The target is Tubby C 2, a bacterial protein.

Target sequence: MRLMIKQRVFAWTDTYDIYDEWGNKKYFVKSEAFRLTHQVHVYDIAGNEIGLISQRLFAFLPTFDISVGGRPCGSIRKEFTFFKPSYSIEYGGWQCDGDFLSWNYSVTAGSRLVANIAKQLLSWGDTYTLDISDPGDEIMALMLVIAIDAANCSQNNN

Starting binder sequence: PSEEEKKKAAEAMKKGYEEMIKEIKKQFKLAEKLKVSEEEMKEIIKEAKDYVKQFKKQSKELLKQLQ

In silico complex, binder last:
Amino acid sequence: MRLMIKQRVFAWTDTYDIYDEWGNKKYFVKSEAFRLTHQVHVYDIAGNEIGLISQRLFAFLPTFDISVGGRPCGSIRKEFTFFKPSYSIEYGGWQCDGDFLSWNYSVTAGSRLVANIAKQLLSWGDTYTLDISDPGDEIMALMLVIAIDAANCSQNNN
Amino acid sequence: PSEEEKKKAAEAMKKGYEEMIKEIKKQFKLAEKLKVSEEEMKEIIKEAKDYVKQFKKQSKELLKQLQ
């Protein structure tokens, strides 16, 4: 299955929409400040909150806790590197690898492909595709992609 | 390894060290201002030690590549 993300700039105050492969709006994302942290809320089209990404206070290496359906289920942490960004995932034995700055990376669980992320060339702007192998992984794969993007676009680049 | 690569690596390690020290100072200052508990302070110290450990490991690996 495929989701598409149309956004020009990611920041802590951004909102953006998530589309299915037919161009129908499926989710929307809203970032806000809350209790000395930044939070990213993911909603379905009916306005129900399906996911939350919370920036962890006092993390020297940027760490984001992920909740789905109001339940904590994982986290993503930016690892220390001198050059290219690297991330570790605390969920389901998942790992991610690739070029996170160019949006060309994959998520795997052992040898199983979970998702591929690619930038799609469009005449009117940037569109990112999220190709998910198993529909049961849709929400968590989406949450991870949003969290990685938030970590990469941070003004403080922690 | 070329002289350009050695210079780039040295600059990256210097900048990374300065950023690490700055972030550690910033977070301990915030923790003191917020009067975090002893258990919270202990966790902050543990996280700071892990950050330094990762920096040292990556620096050592980078220097090894320049031999």

All structures and effects on binding described here are estimates from structure prediction, and none has been measured.

## Variant 1: Q54->N

Q54->N, in the binder's second helix, is predicted to weaken binding relative to the starting design, which remains the parent (the best design so far). Q54 hydrogen-bonds to the backbone of target F80, whereas asparagine, one methylene shorter, probably cannot reach far enough and only grazes that residue. The salt bridge between binder D50 and target R77 also disappears.

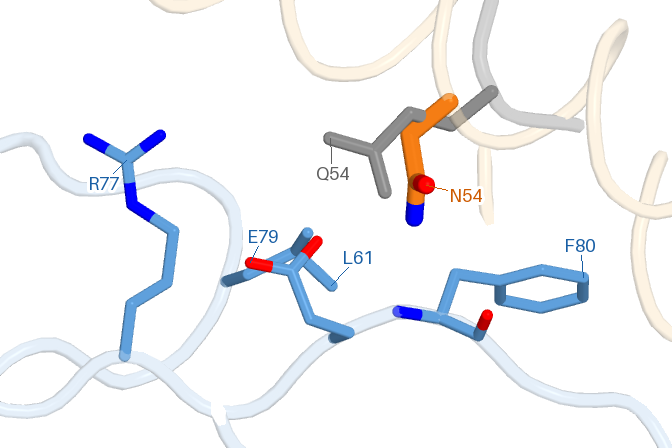
Q54->N near target L61, R77, E79 and F80, with the old side chain in gray, the new one in orange and target residues in blue. Each close-up shows one of several predicted models, with close polar atoms joined by dashes; only those that persist from model to model count as bonds in the text.

## Variant 2: E47->N

With E47->N in helix 2, binding is predicted to strengthen. E47 lies against target F60 and forms a salt bridge with target R77. N47 keeps the F60 contact and trades the salt bridge for a hydrogen bond to the backbone of target F58, while binder Q54 gains contact with target L61. A neutral amide may suit this aromatic loop better than a charge. This variant becomes the parent.

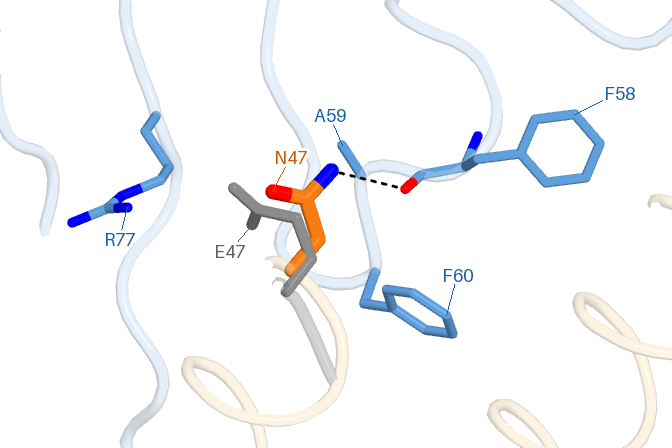
E47->N beside target F58, A59, F60 and R77.

## Variant 3: I44->E

I44->E, also in helix 2, is predicted to weaken binding severely. I44 rests against target F58 and F60, but with glutamate the binder has no reliably modelled placement, so new contacts cannot be assigned. Burying a charge against these rings is probably costly. The parent keeps I44.

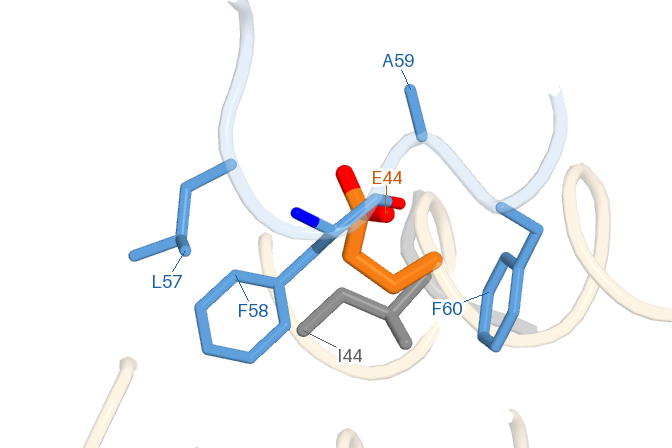
I44->E, overlaid on the parent's pose, with target L57, F58, A59 and F60.

## Variant 4: I44->V

The more conservative I44->V is predicted to weaken binding and is not kept. Valine touches target F58 and F60 just as isoleucine does. Being one carbon smaller, it may fill the space beside them less completely, which suggests that size matters here as well as hydrophobicity.

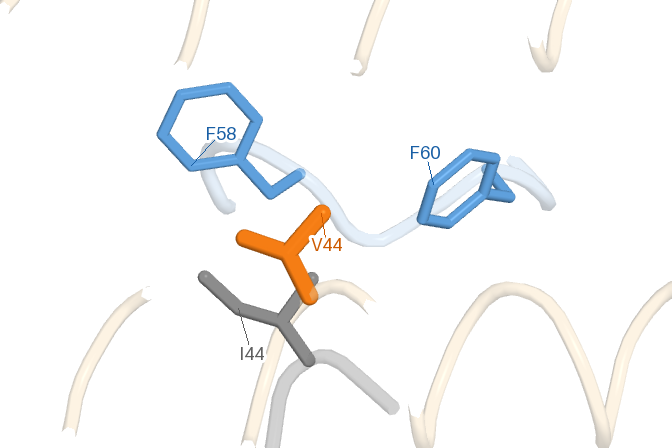
I44->V against target F58 and F60.

## Variant 5: L30->Y

L30->Y, in helix 1, leaves predicted binding about the same. Tyrosine retains the leucine's contacts with target L36 and F58 and also reaches target L57, while binder Q27 gains a hydrogen bond to the backbone of target F58. The site seems to have room for a ring, but the added contacts bring no clear benefit, and L30 stays.

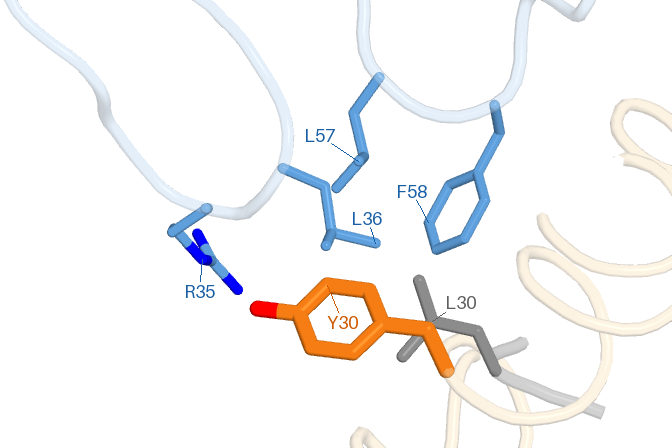
L30->Y among target R35, L36, L57 and F58.

## Variant 6: D50->E

D50->E in helix 2 is predicted to strengthen binding and is carried forward. D50 forms a salt bridge with target R77, whereas E50 keeps the charge but only brushes target L61 and R77. Binder V36 also loses contact with target F58. These contacts do not explain the gain, although glutamate's greater preference for helices may contribute.

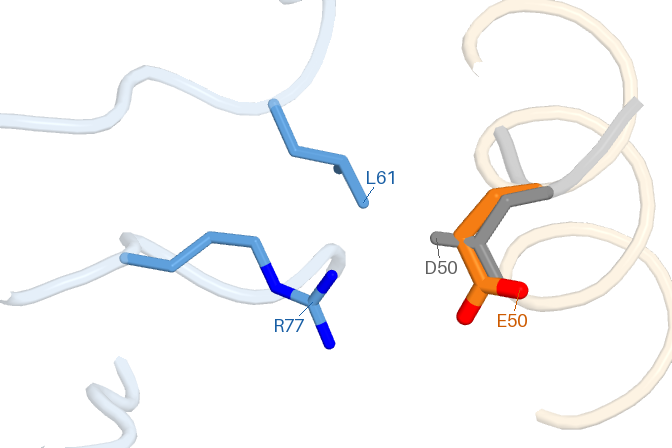
D50->E near target L61 and R77.

## Variant 7: Q58->A

Binding is predicted to strengthen with Q58->A, and this variant becomes the parent. Both glutamine and alanine at this helix 2 position contact target F80 and F82. A methyl group may let the rings settle against the helix without burying a polar amide, and alanine is itself a good helix former.

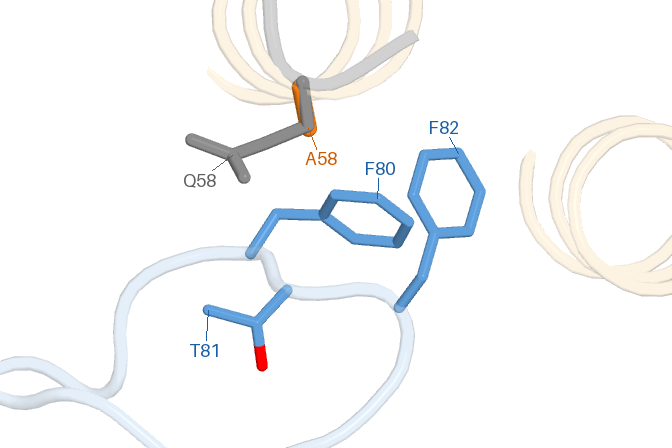
Q58->A beside target F80, T81 and F82.

## Variant 8: Q27->F

For Q27->F in helix 1, the prediction is much weaker binding. Phenylalanine touches target F58 and F60, as glutamine does, and binder A12 gains contact with target F82. However, binder L30, A31 and L34 all lose contact with target F58. The rigid ring appears to displace F58 from the nonpolar residues that cradle it, so Q27 is retained.

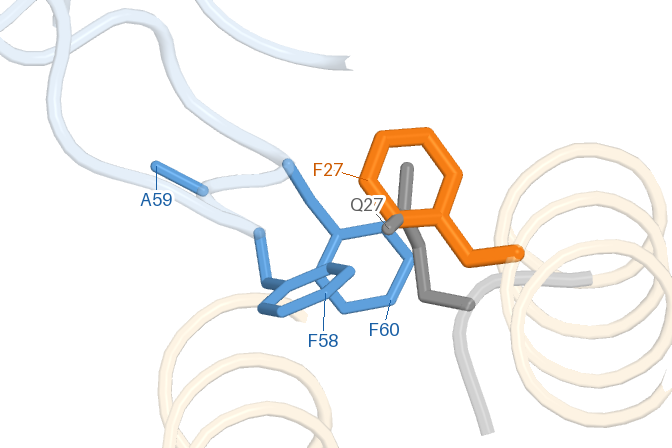
Q27->F with target F58, A59 and F60.

## Variant 9: M13->V

M13->V, earlier in helix 1, is predicted to weaken binding and is dropped. Valine still meets target F82, the methionine's partner, but binder A12 loses contact with target F83. A short, beta-branched side chain probably covers F82 less well and is also less favorable in a helix.

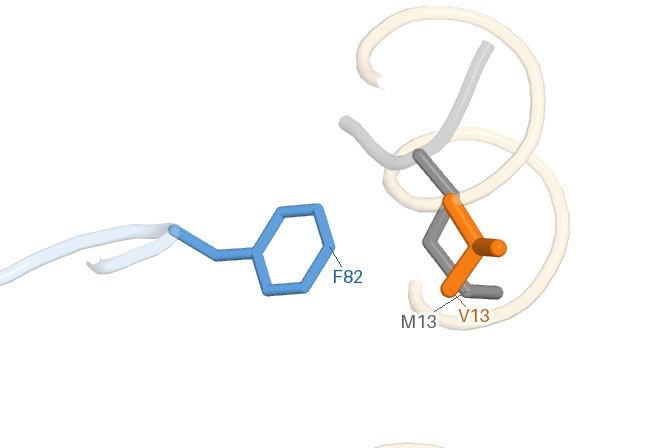
M13->V next to target F82.

## Variant 10: A12->W

A large weakening of binding is predicted for A12->W in helix 1. Alanine and tryptophan both contact target F83, so the bulky indole finds no new partner. The contacts show no clear cause, but the space between this helix and the target loop may admit only a small side chain. The parent keeps A12.

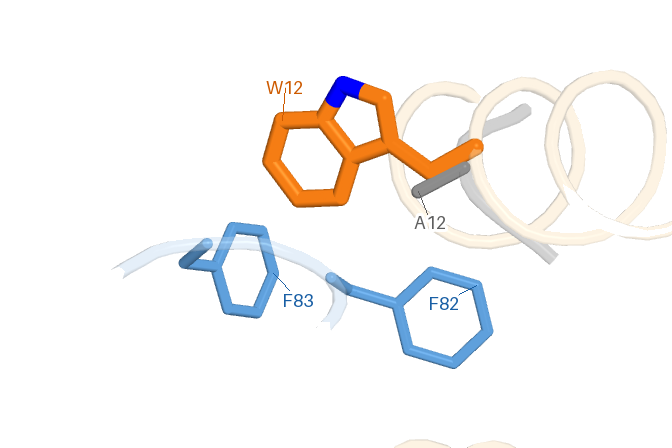
A12->W near target F82 and F83.

## Variant 11: M13->Q

M13->Q is predicted to weaken binding, and the parent is unchanged. Glutamine is close to methionine in length and still reaches target F82, while binder L62 loses contact with target F83. A polar amide is probably a poorer partner for the F82 ring than methionine's thioether, so length alone seems insufficient.

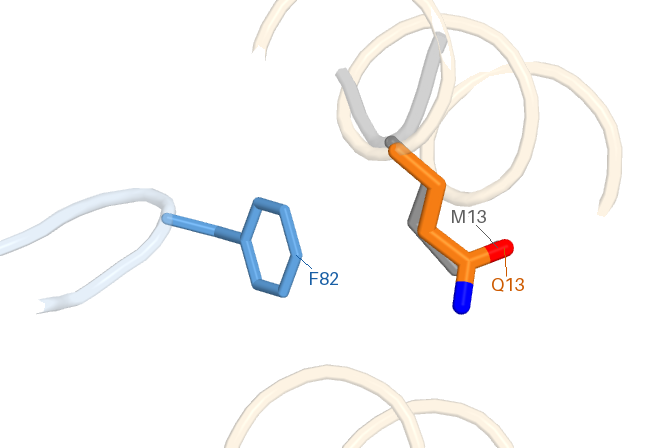
M13->Q next to target F82.

## Variant 12: A58->S

With A58->S, predicted binding weakens. Serine preserves the alanine's contacts with target F80 and F82 and adds a hydrogen bond to the F80 backbone. That bond may not repay the cost of removing a hydroxyl from water and losing some helix stability. A58 stays, and the results for glutamine and serine both suggest a preference for a small nonpolar residue.

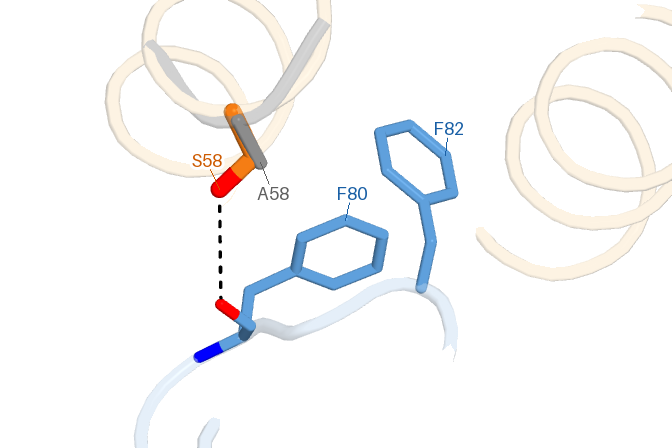
A58->S beside target F80 and F82.

## Variant 13: Q54->N

Q54->N, now made in a parent carrying N47, E50 and A58, is predicted to weaken binding and is not adopted. Here Q54 contacts target L61 and E79 and hydrogen-bonds to both E79 and the backbone of target F80. N54 retains only the L61 contact. As in variant 1, the shorter amide appears unable to span the gap.

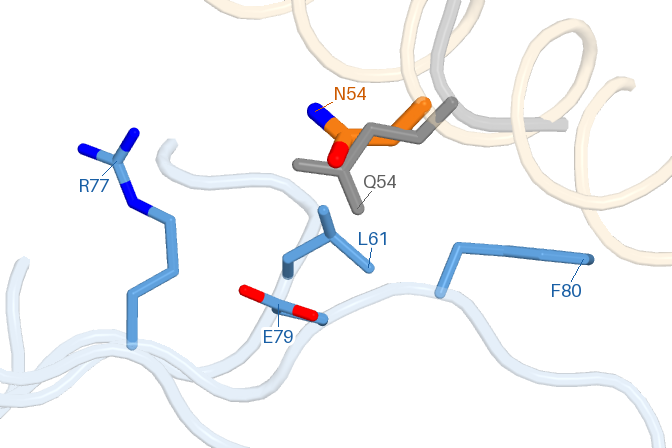
Q54->N with target L61, R77, E79 and F80.

## Variant 14: L62->I

L62->I, near the end of helix 2, is predicted to weaken binding. Leucine touches both target F82 and F83, but isoleucine touches only F82. The two are equal in size, so branching closer to the backbone probably puts F83 out of reach. L62 remains in the parent.

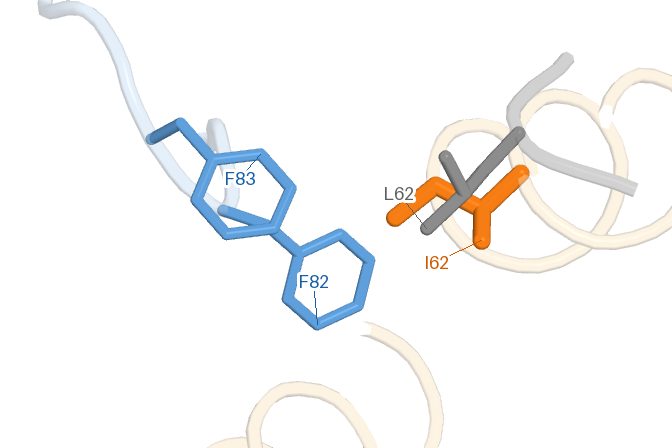
L62->I against target F82 and F83.

## Variant 15: A48->M

Stronger binding is predicted for A48->M in helix 2, which is carried forward. Both residues contact target F60, but the long, flexible methionine can plausibly cover more of the ring and fill space that alanine leaves empty. At the far end of the interface, binder K8 gains contact with target F83.

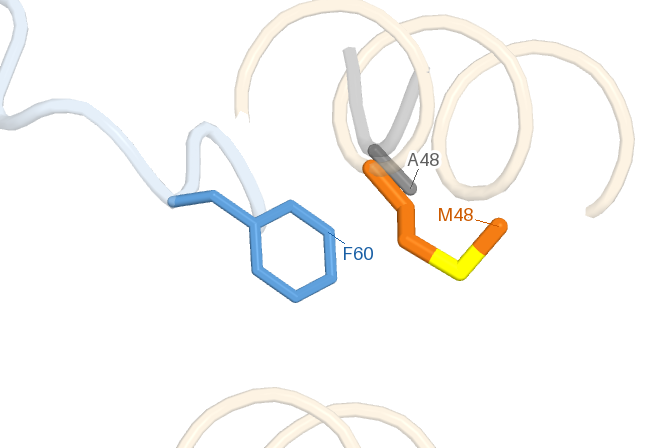
A48->M against target F60.

## Variant 16: I44->V

In the parent containing M48, I44->V is predicted to weaken binding sharply. Valine still touches target F58 and F60, but the binder shifts on the target and its K8 loses contact with target F83. The penalty is larger than in variant 4, suggesting that the full bulk of isoleucine helps set this pose. I44 is retained.

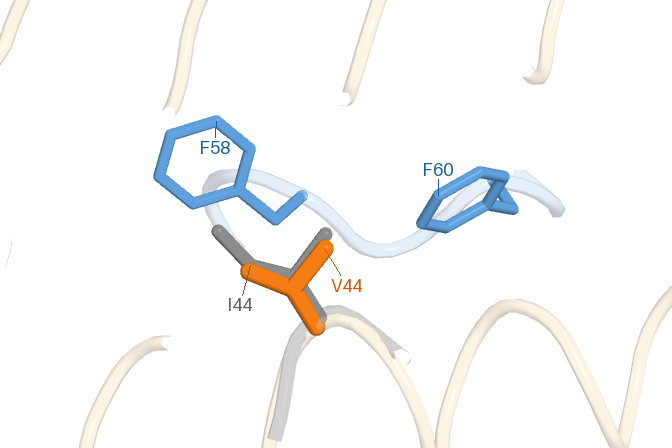
I44->V beside target F58 and F60.

## Variant 17: M13->L

M13->L makes little difference to predicted binding, and the parent keeps M13. Leucine maintains the contact with target F82. Binder L62 loses contact with target F83, as it does with Q13, so that loss is unlikely to account for the glutamine result by itself. Together, the changes here suggest a need for a nonpolar side chain longer than valine.

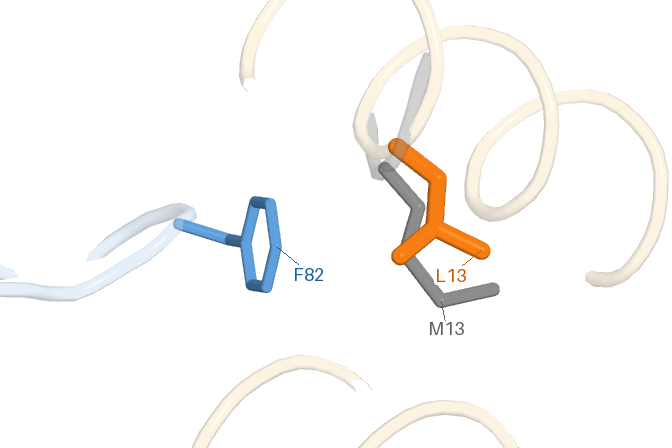
M13->L next to target F82.

## Final design

The best design is variant 15, which carries E47->N/A48->M/D50->E/Q58->A. It is predicted to bind much more strongly than the starting design, and its interface is modelled with confidence.

Final binder sequence: PSEEEKKKAAEAMKKGYEEMIKEIKKQFKLAEKLKVSEEEMKEIIKNMKEYVKQFKKASKELLKQLQ

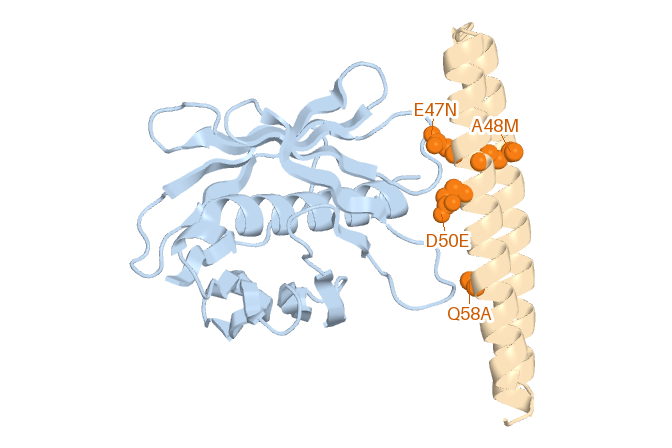
The final complex, with the target in pale blue, the binder in pale orange and the side chains that differ from the start as orange spheres.

## What the predictions favor

The predictions favor a binder that cradles two groups of phenylalanines on the target's loops. Around target F58 and F60, binder position 44 does best with isoleucine and position 48 with methionine rather than alanine. Binder I24, F28, L30, A31, L34, V36 and Y51 complete this surface, with tyrosine tolerated at 30. Glutamine is strongly preferred to phenylalanine at 27.

Around target F80, F82 and F83, the favored binder residues are alanine at 12 and 58, methionine or leucine at 13, and leucine at 62. Binder K8, F55 and S59 also contact this group but were not varied.

Polar contacts lie between these patches. Binder N47 hydrogen-bonds to the backbone of target F58, and Q54 has the length to reach target E79 and the F80 backbone. Glutamate is favored over aspartate at binder position 50 and forms a salt bridge with target R77 in the final model, although that bridge is absent when the change is first made.

The predictions argue most strongly against a charge or a smaller side chain at binder position 44 and bulky rings at 12 and 27. They also disfavor glutamine at 13 and 58, serine at 58, beta-branching at 13 and 62, and a shorter amide at 54. An extra hydrogen bond or contact does not reliably improve predicted binding, and the fit against the target's rings appears to matter more.